Q: What surface of the target, an EthD domain-containing protein from Actinomycetes, does this nanobody cover?
Target sequence: MARAQLIAYVSPSSPQQEEAFNQWYDEVHIPQVVERIPGVVGGNRFRLATAQLVSAAELPARRYLAVYELDTDDLQSLANRLAEALGDGTLDITDAIDMTDQAPVLHFYEPV
Starting nanobody: QVQLVESGGGSVQAGGSLRLSCAASGSILGILNGGWFRQAPGKEREGVAALLPGYGITYYANSVKGRFTVSLDNAKNTVYLQMNSLKPEDTALYYCAAIVATEDEYGQRKYSNYWGQGTQVTVSA

A: It covers a helix around target Ala83 to Asp88, the following loop through Pro104, and Leu106 on a strand. Numbering is sequential along each chain, without an antibody scheme. Every structure and outcome here is predicted, and none is measured.

Q: The first step is L52F/I57L/Y59P/S112N. Binder Leu52 and Tyr59 in CDR2 lie against the target helix, with Tyr59 hydrogen-bonding to its Glu84. Ile57 and Ser112 only graze the target. What happens?

A: It ranks worse than the start, with no reliable placement. Proline cannot make tyrosine's hydrogen bond and may distort the backbone, though any of the edits could contribute.

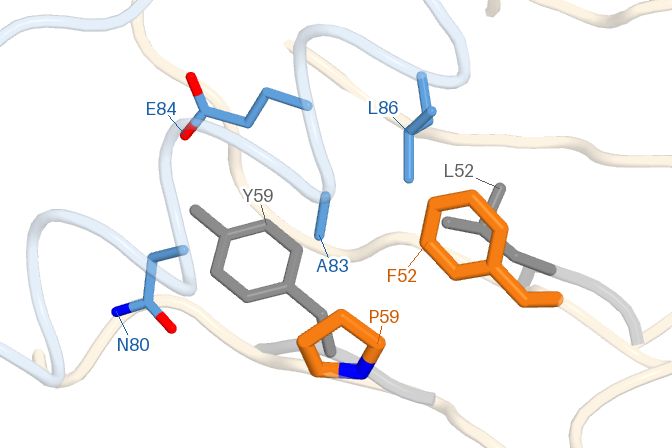
Y59P and L52F, laid onto the earlier pose, by target Asn80, Ala83, Glu84 and Leu86, with old side chains gray, new ones orange and target residues blue. Here and below, any dashes link polar atoms that lie close in one sampled model; the discussion ignores those that don't recur across predictions.

Q: What about L32I/N33R/Q108E/K110R? In CDR1, Leu32 touches target Met99 and Asn33 brushes target Leu86. CDR3's Gln108 and Lys110 have no lasting contacts.

A: It ranks better and becomes the best design so far. Ile32 still meets Met99, while Arg33 hydrogen-bonds to the backbone of target Leu86 and Gly87. The pose shifts: Glu108 bonds to target Ser14, and Arg110 and Arg109 form salt bridges with target Asp95 and Asp98, though Tyr59 and Asn113 lose hydrogen bonds. Positive charge plausibly suits this acidic loop, but no single edit can be credited.

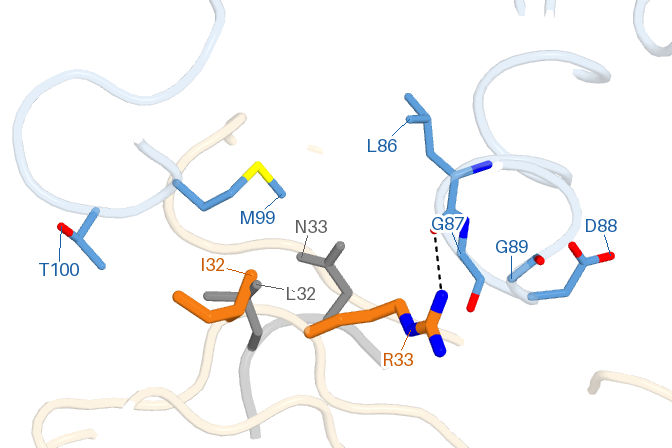
N33R and L32I near target Leu86, Gly87 and Met99.

Q: Next is E103Y, at a CDR3 glutamate with no stable target contact.

A: The ranking is about the same, so the edit is dropped. Tyrosine finds no partner either, suggesting this position lies outside the interface.

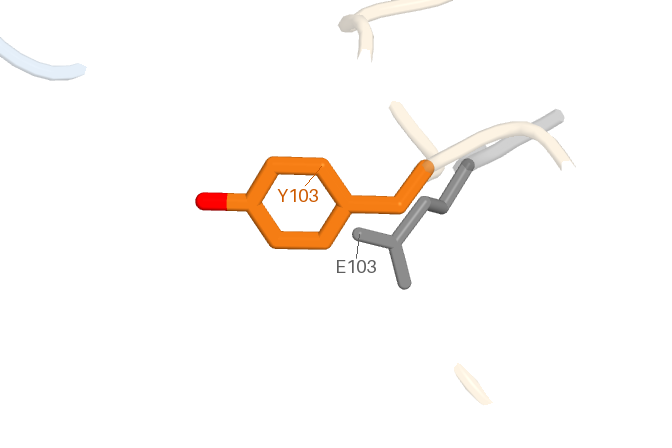
E103Y, with no target residue close enough to draw.

Q: And I32L/E103R/N113D? Of these binder residues, only Ile32 consistently touches the target, at Met99.

A: Predicted affinity hardly moves, and nothing is kept. Leucine covers Met99 too, so either hydrophobic shape seems acceptable. Arg103 and Asp113 stay unengaged, and Glu108 loses its bond to target Ser14.

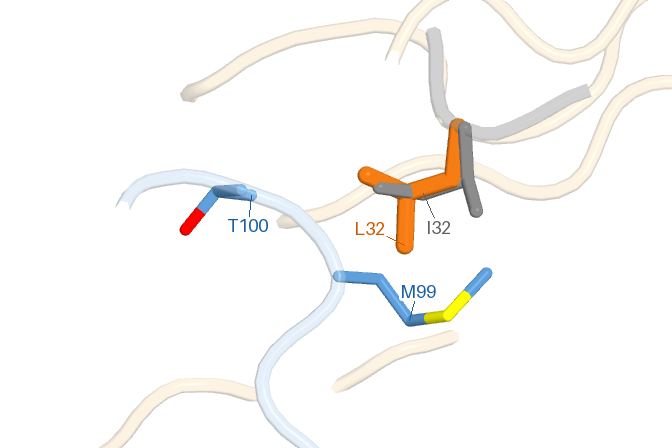
I32L beside target Met99 and Thr100.

Q: How does L29S/A101M/Y106S fare? None of these residues, in CDR1 and CDR3, holds on to the target.

A: Predicted affinity rises, and all three carry forward. Binder Met101 now reaches target Thr100, while the serines make no lasting contact. The longer side chain may add buried surface, but it is not tested alone, and contacts with target Ile93 and Ser13 are lost elsewhere.

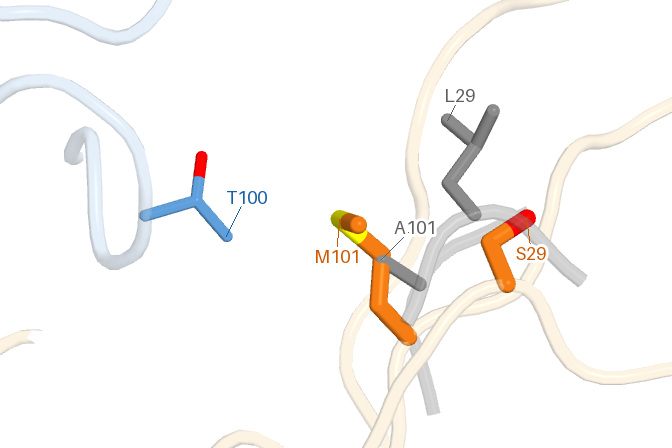
A101M and L29S, with target Thr100.

Q: Then comes R109K. This CDR3 arginine pairs with target Asp98 and hydrogen-bonds to target Thr100.

A: It ranks level with the best design so far, so arginine stays. Lysine pairs with target Asp101 instead. With several aspartates nearby, positive charge probably matters more than the exact partner.

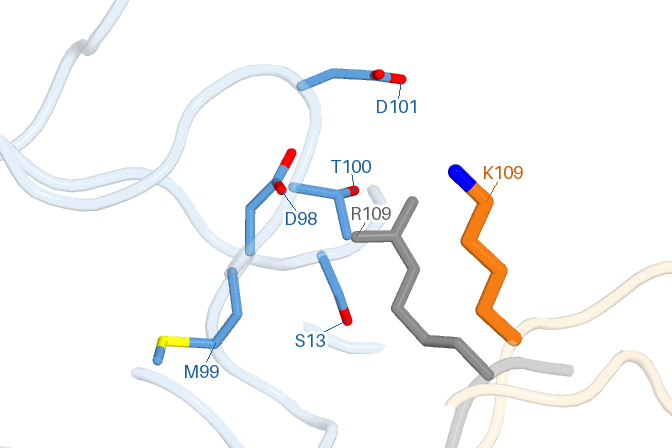
R109K near target Asp98, Thr100 and Asp101.

Q: What of Y59M/Y111N/N113D? Tyr59 rests on the target helix. CDR3's Tyr111 lies across target Thr94, Asp95 and Met99 and hydrogen-bonds to that loop's backbone. Asn113 is again bonded to the backbone of target Gly87.

A: The variant ranks far worse, and its position on the target is uncertain. Asparagine is probably too short to replace Tyr111's ring and hydroxyl, although the other edits cloud that reading.

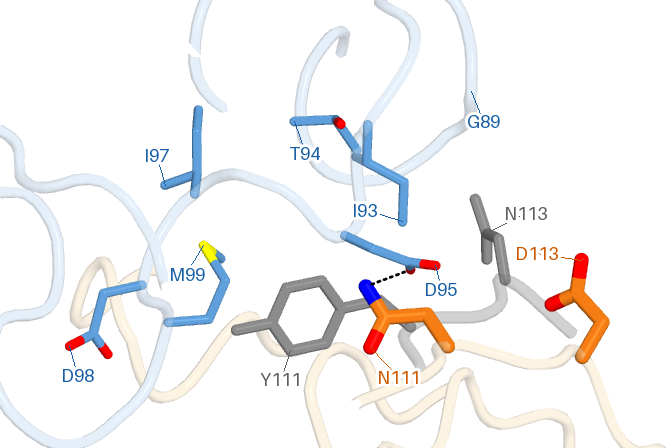
Y111N and N113D by target Thr94, Asp95, Ile97 and Met99.

Q: Suppose the only edit is N113Y, replacing the asparagine bonded to target Gly87.

A: Predicted affinity falls steeply, and no dependable binding mode emerges. A bulky ring may not fit beside the end of the target helix.

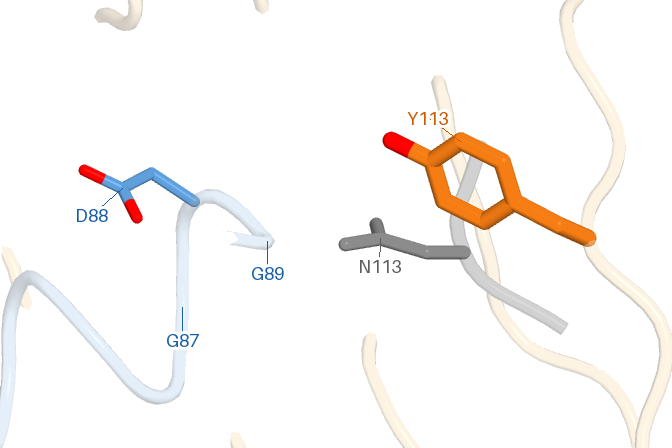
N113Y near target Gly87, Asp88 and Gly89.

Q: And N113D alone, at that same asparagine?

A: This ranks better and is kept, although it brought no gain in the earlier combinations. Asp113 has no persistent target contact, and binder Ile57 settles against target Ala83. The contacts don't really explain the gain, but the Gly87 bond appears dispensable, pointing to bulk as tyrosine's problem.

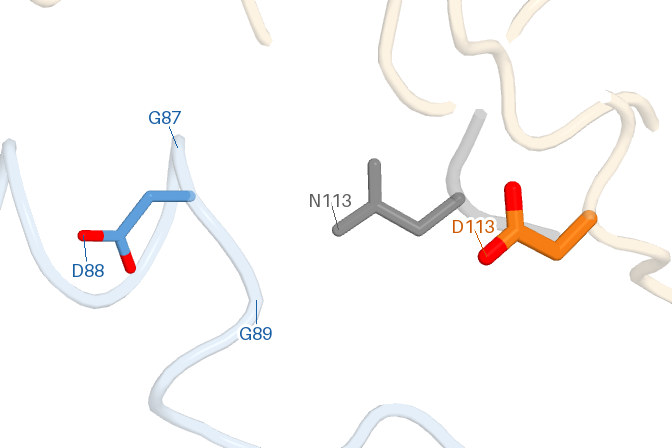
N113D near target Gly87, Asp88 and Gly89.

Q: The next step is R33G/Y55I/Y59L/R109K. Arg33 bonds to target Leu86's backbone, and CDR2's Tyr55 covers target Leu86, Met99, Pro104 and Leu106. Tyr59 lies on the helix, and Arg109 pairs with target Asp98.

A: It ranks far worse. Gly33 loses the helix and Ile55 retains only Pro104, whereas Leu59 and Lys109 preserve their positions' contacts. Removing Arg33 is a plausible cause, since R109K alone was neutral, but the other changes could share the blame.

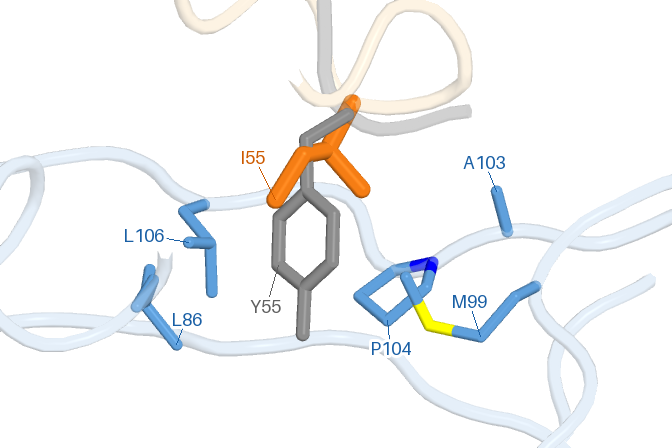
Y55I among target Leu86, Met99, Pro104 and Leu106.

Q: What follows from R33K/L52P/G54S/R110K? Arg33 and Leu52 both meet target Leu86. Gly54 skims target Met99 and Ala103, and Arg110 is now only loosely near target Gln17 and Asp95.

A: A large fall in predicted affinity, with no trustworthy pose. Proline could disrupt CDR2, and lysine may not reproduce arginine's backbone bonding. This step cannot separate those possibilities.

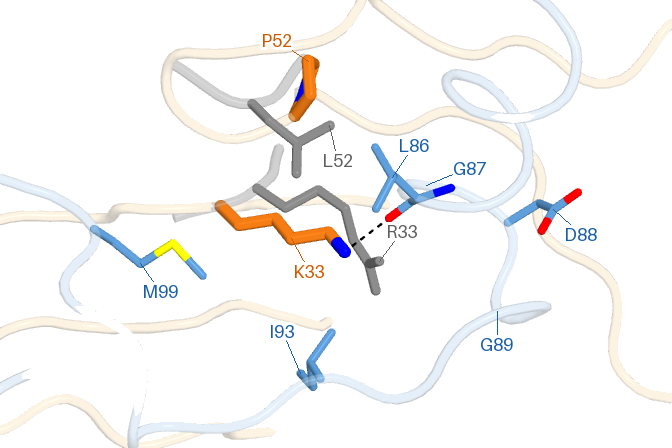
R33K and L52P around target Leu86, Gly87 and Met99.

Q: Consider L52F/I57H/Y59F/R110Y. The three CDR2 residues line target Leu86, Ala83 and Glu84, while Arg110 makes only glancing contact.

A: This also ranks far worse and cannot be placed reliably. New rings at binder positions 52 and 57 may crowd the helix. Both variants carrying L52F lose ground, though always alongside other edits.

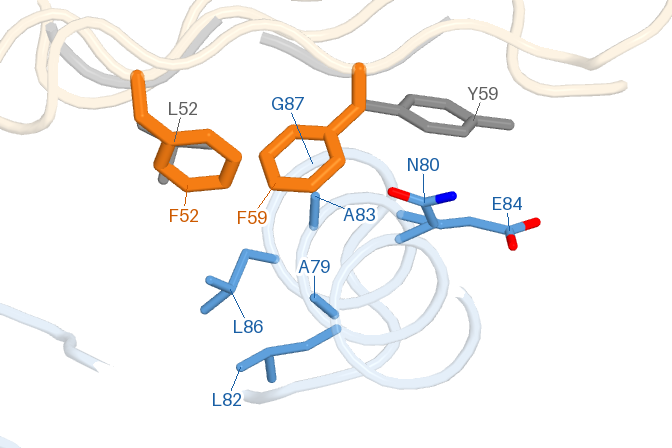
Y59F and L52F, laid onto the earlier pose, by target Ala83, Glu84 and Leu86.

Q: How about Y55W/E108T? Tyr55 sits on the hydrophobic patch of target Leu86, Met99, Pro104 and Leu106, and Glu108 lightly touches the region around target Ser14.

A: Predicted affinity falls. Tryptophan reaches the same residues, Thr108 stays clear of the target, and binder Tyr111 loses its contact with target Ile93 and its backbone bond to Asp95. The larger ring may nudge the binder, or Glu108 may be missed.

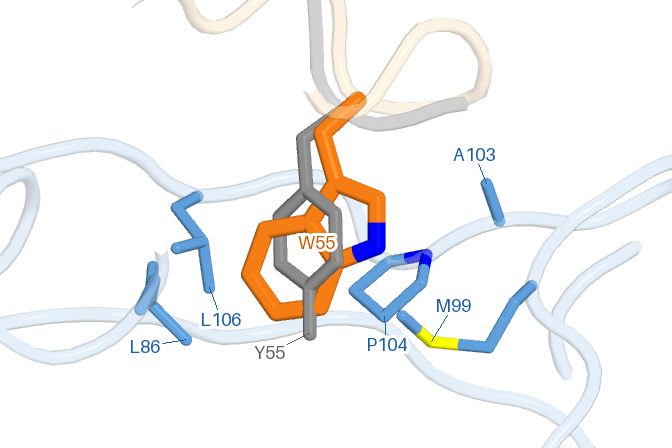
Y55W against target Leu86, Met99, Pro104 and Leu106.

Q: And Y55I/S112Y? Tyr55 covers that same patch, while CDR3's Ser112 has no regular partner.

A: The pair ranks better and becomes the best design so far. Ile55 touches just target Met99 and Pro104, and Tyr112 makes no lasting contact, so the contacts leave the gain unexplained. Still, isoleucine can evidently work here, which suggests it was not the main fault when it accompanied R33G.

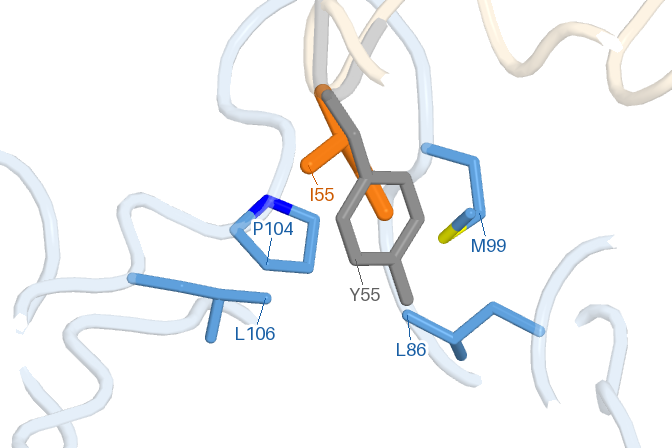
Y55I with target Leu86, Met99, Pro104 and Leu106.

Q: What does G54K/Y59D/I99Q/Y111F do? Gly54 skims the target loop and Tyr59 rests on the helix. Binder Ile99 touches target Ile93, and Tyr111 hydrogen-bonds to the backbone of target Ile97 and Met99.

A: It ranks far worse, in a different pose. Phe111 moves to the hydrophobic patch, Lys54 meets target Asp88, Gln99 just reaches target Ala83, and Asp59 sits near the like charge of target Asp98. Losing Tyr111's hydroxyl and the hydrophobic contacts of Tyr59 and Ile99 may undo the original arrangement.

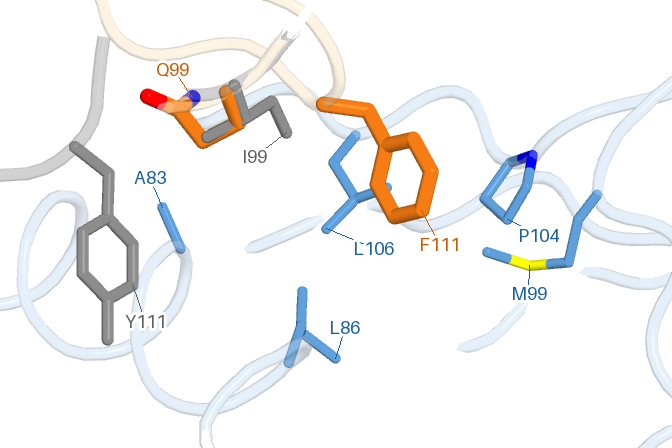
Y111F and I99Q, with the old binder laid onto the new pose, near target Ala83, Leu86, Met99 and Pro104.

Q: Now take I32A/I57K/M101L, whose original residues touch target Met99, Ala83 and Thr100, respectively.

A: Predicted affinity falls sharply, and the pose is unresolved. Alanine offers less surface, lysine brings charge to a nonpolar contact, and leucine has less reach. Any of these might be responsible.

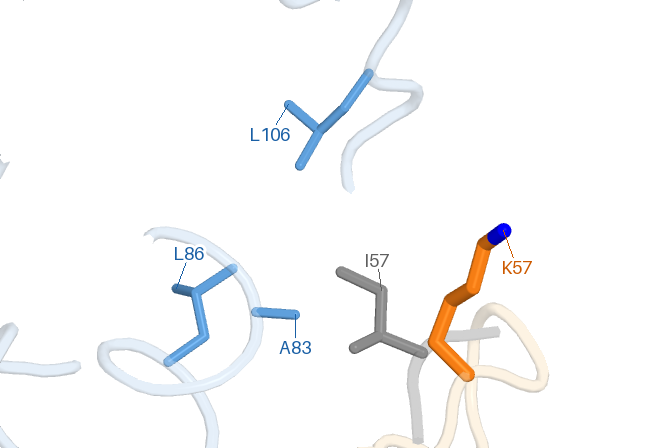
I57K, laid onto the earlier pose, near target Ala83, Leu86 and Leu106.

Q: Which design is best overall?

A: The one from the Y55I/S112Y step, carrying L29S/L32I/N33R/Y55I/A101M/Y106S/Q108E/K110R/S112Y/N113D. It ranks far better than the start, and its interface is predicted with confidence.
Final nanobody: QVQLVESGGGSVQAGGSLRLSCAASGSISGIIRGGWFRQAPGKEREGVAALLPGIGITYYANSVKGRFTVSLDNAKNTVYLQMNSLKPEDTALYYCAAIVMTEDESGERRYYDYWGQGTQVTVSA

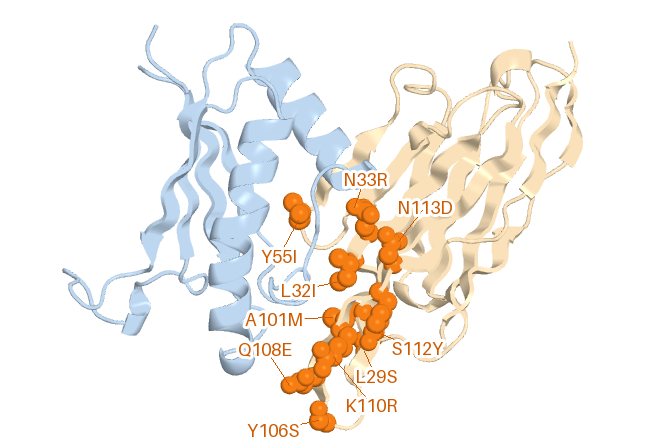
The final complex, with the target pale blue, the binder pale orange and side chains that differ from the start as orange spheres.

Q: What does this target want from a binder?

A: The predictions favor a grip on both the helix and the following loop. At the helix, that means binder Arg33 bonding to the backbone of target Leu86, with Leu52, Ile57 and Tyr59 providing hydrophobic cover, supported by Phe37 and Ala50.

At the loop, they favor isoleucine or leucine at binder position 32 and isoleucine at 55 around target Met99 and Pro104, with binder Ile99 on target Ile93 and Met101 on target Thr100. Tyr111 supplies both a ring and backbone hydrogen bonds, and arginine or lysine at 109 matches the target's aspartates. At 113, aspartate is preferred and tyrosine is best avoided.

The predictions also disfavor variants with prolines in CDR2, new rings or charges along its helix-facing side, or replacements for Arg33 or Tyr111. Those warnings come from combined edits, so each is less certain on its own.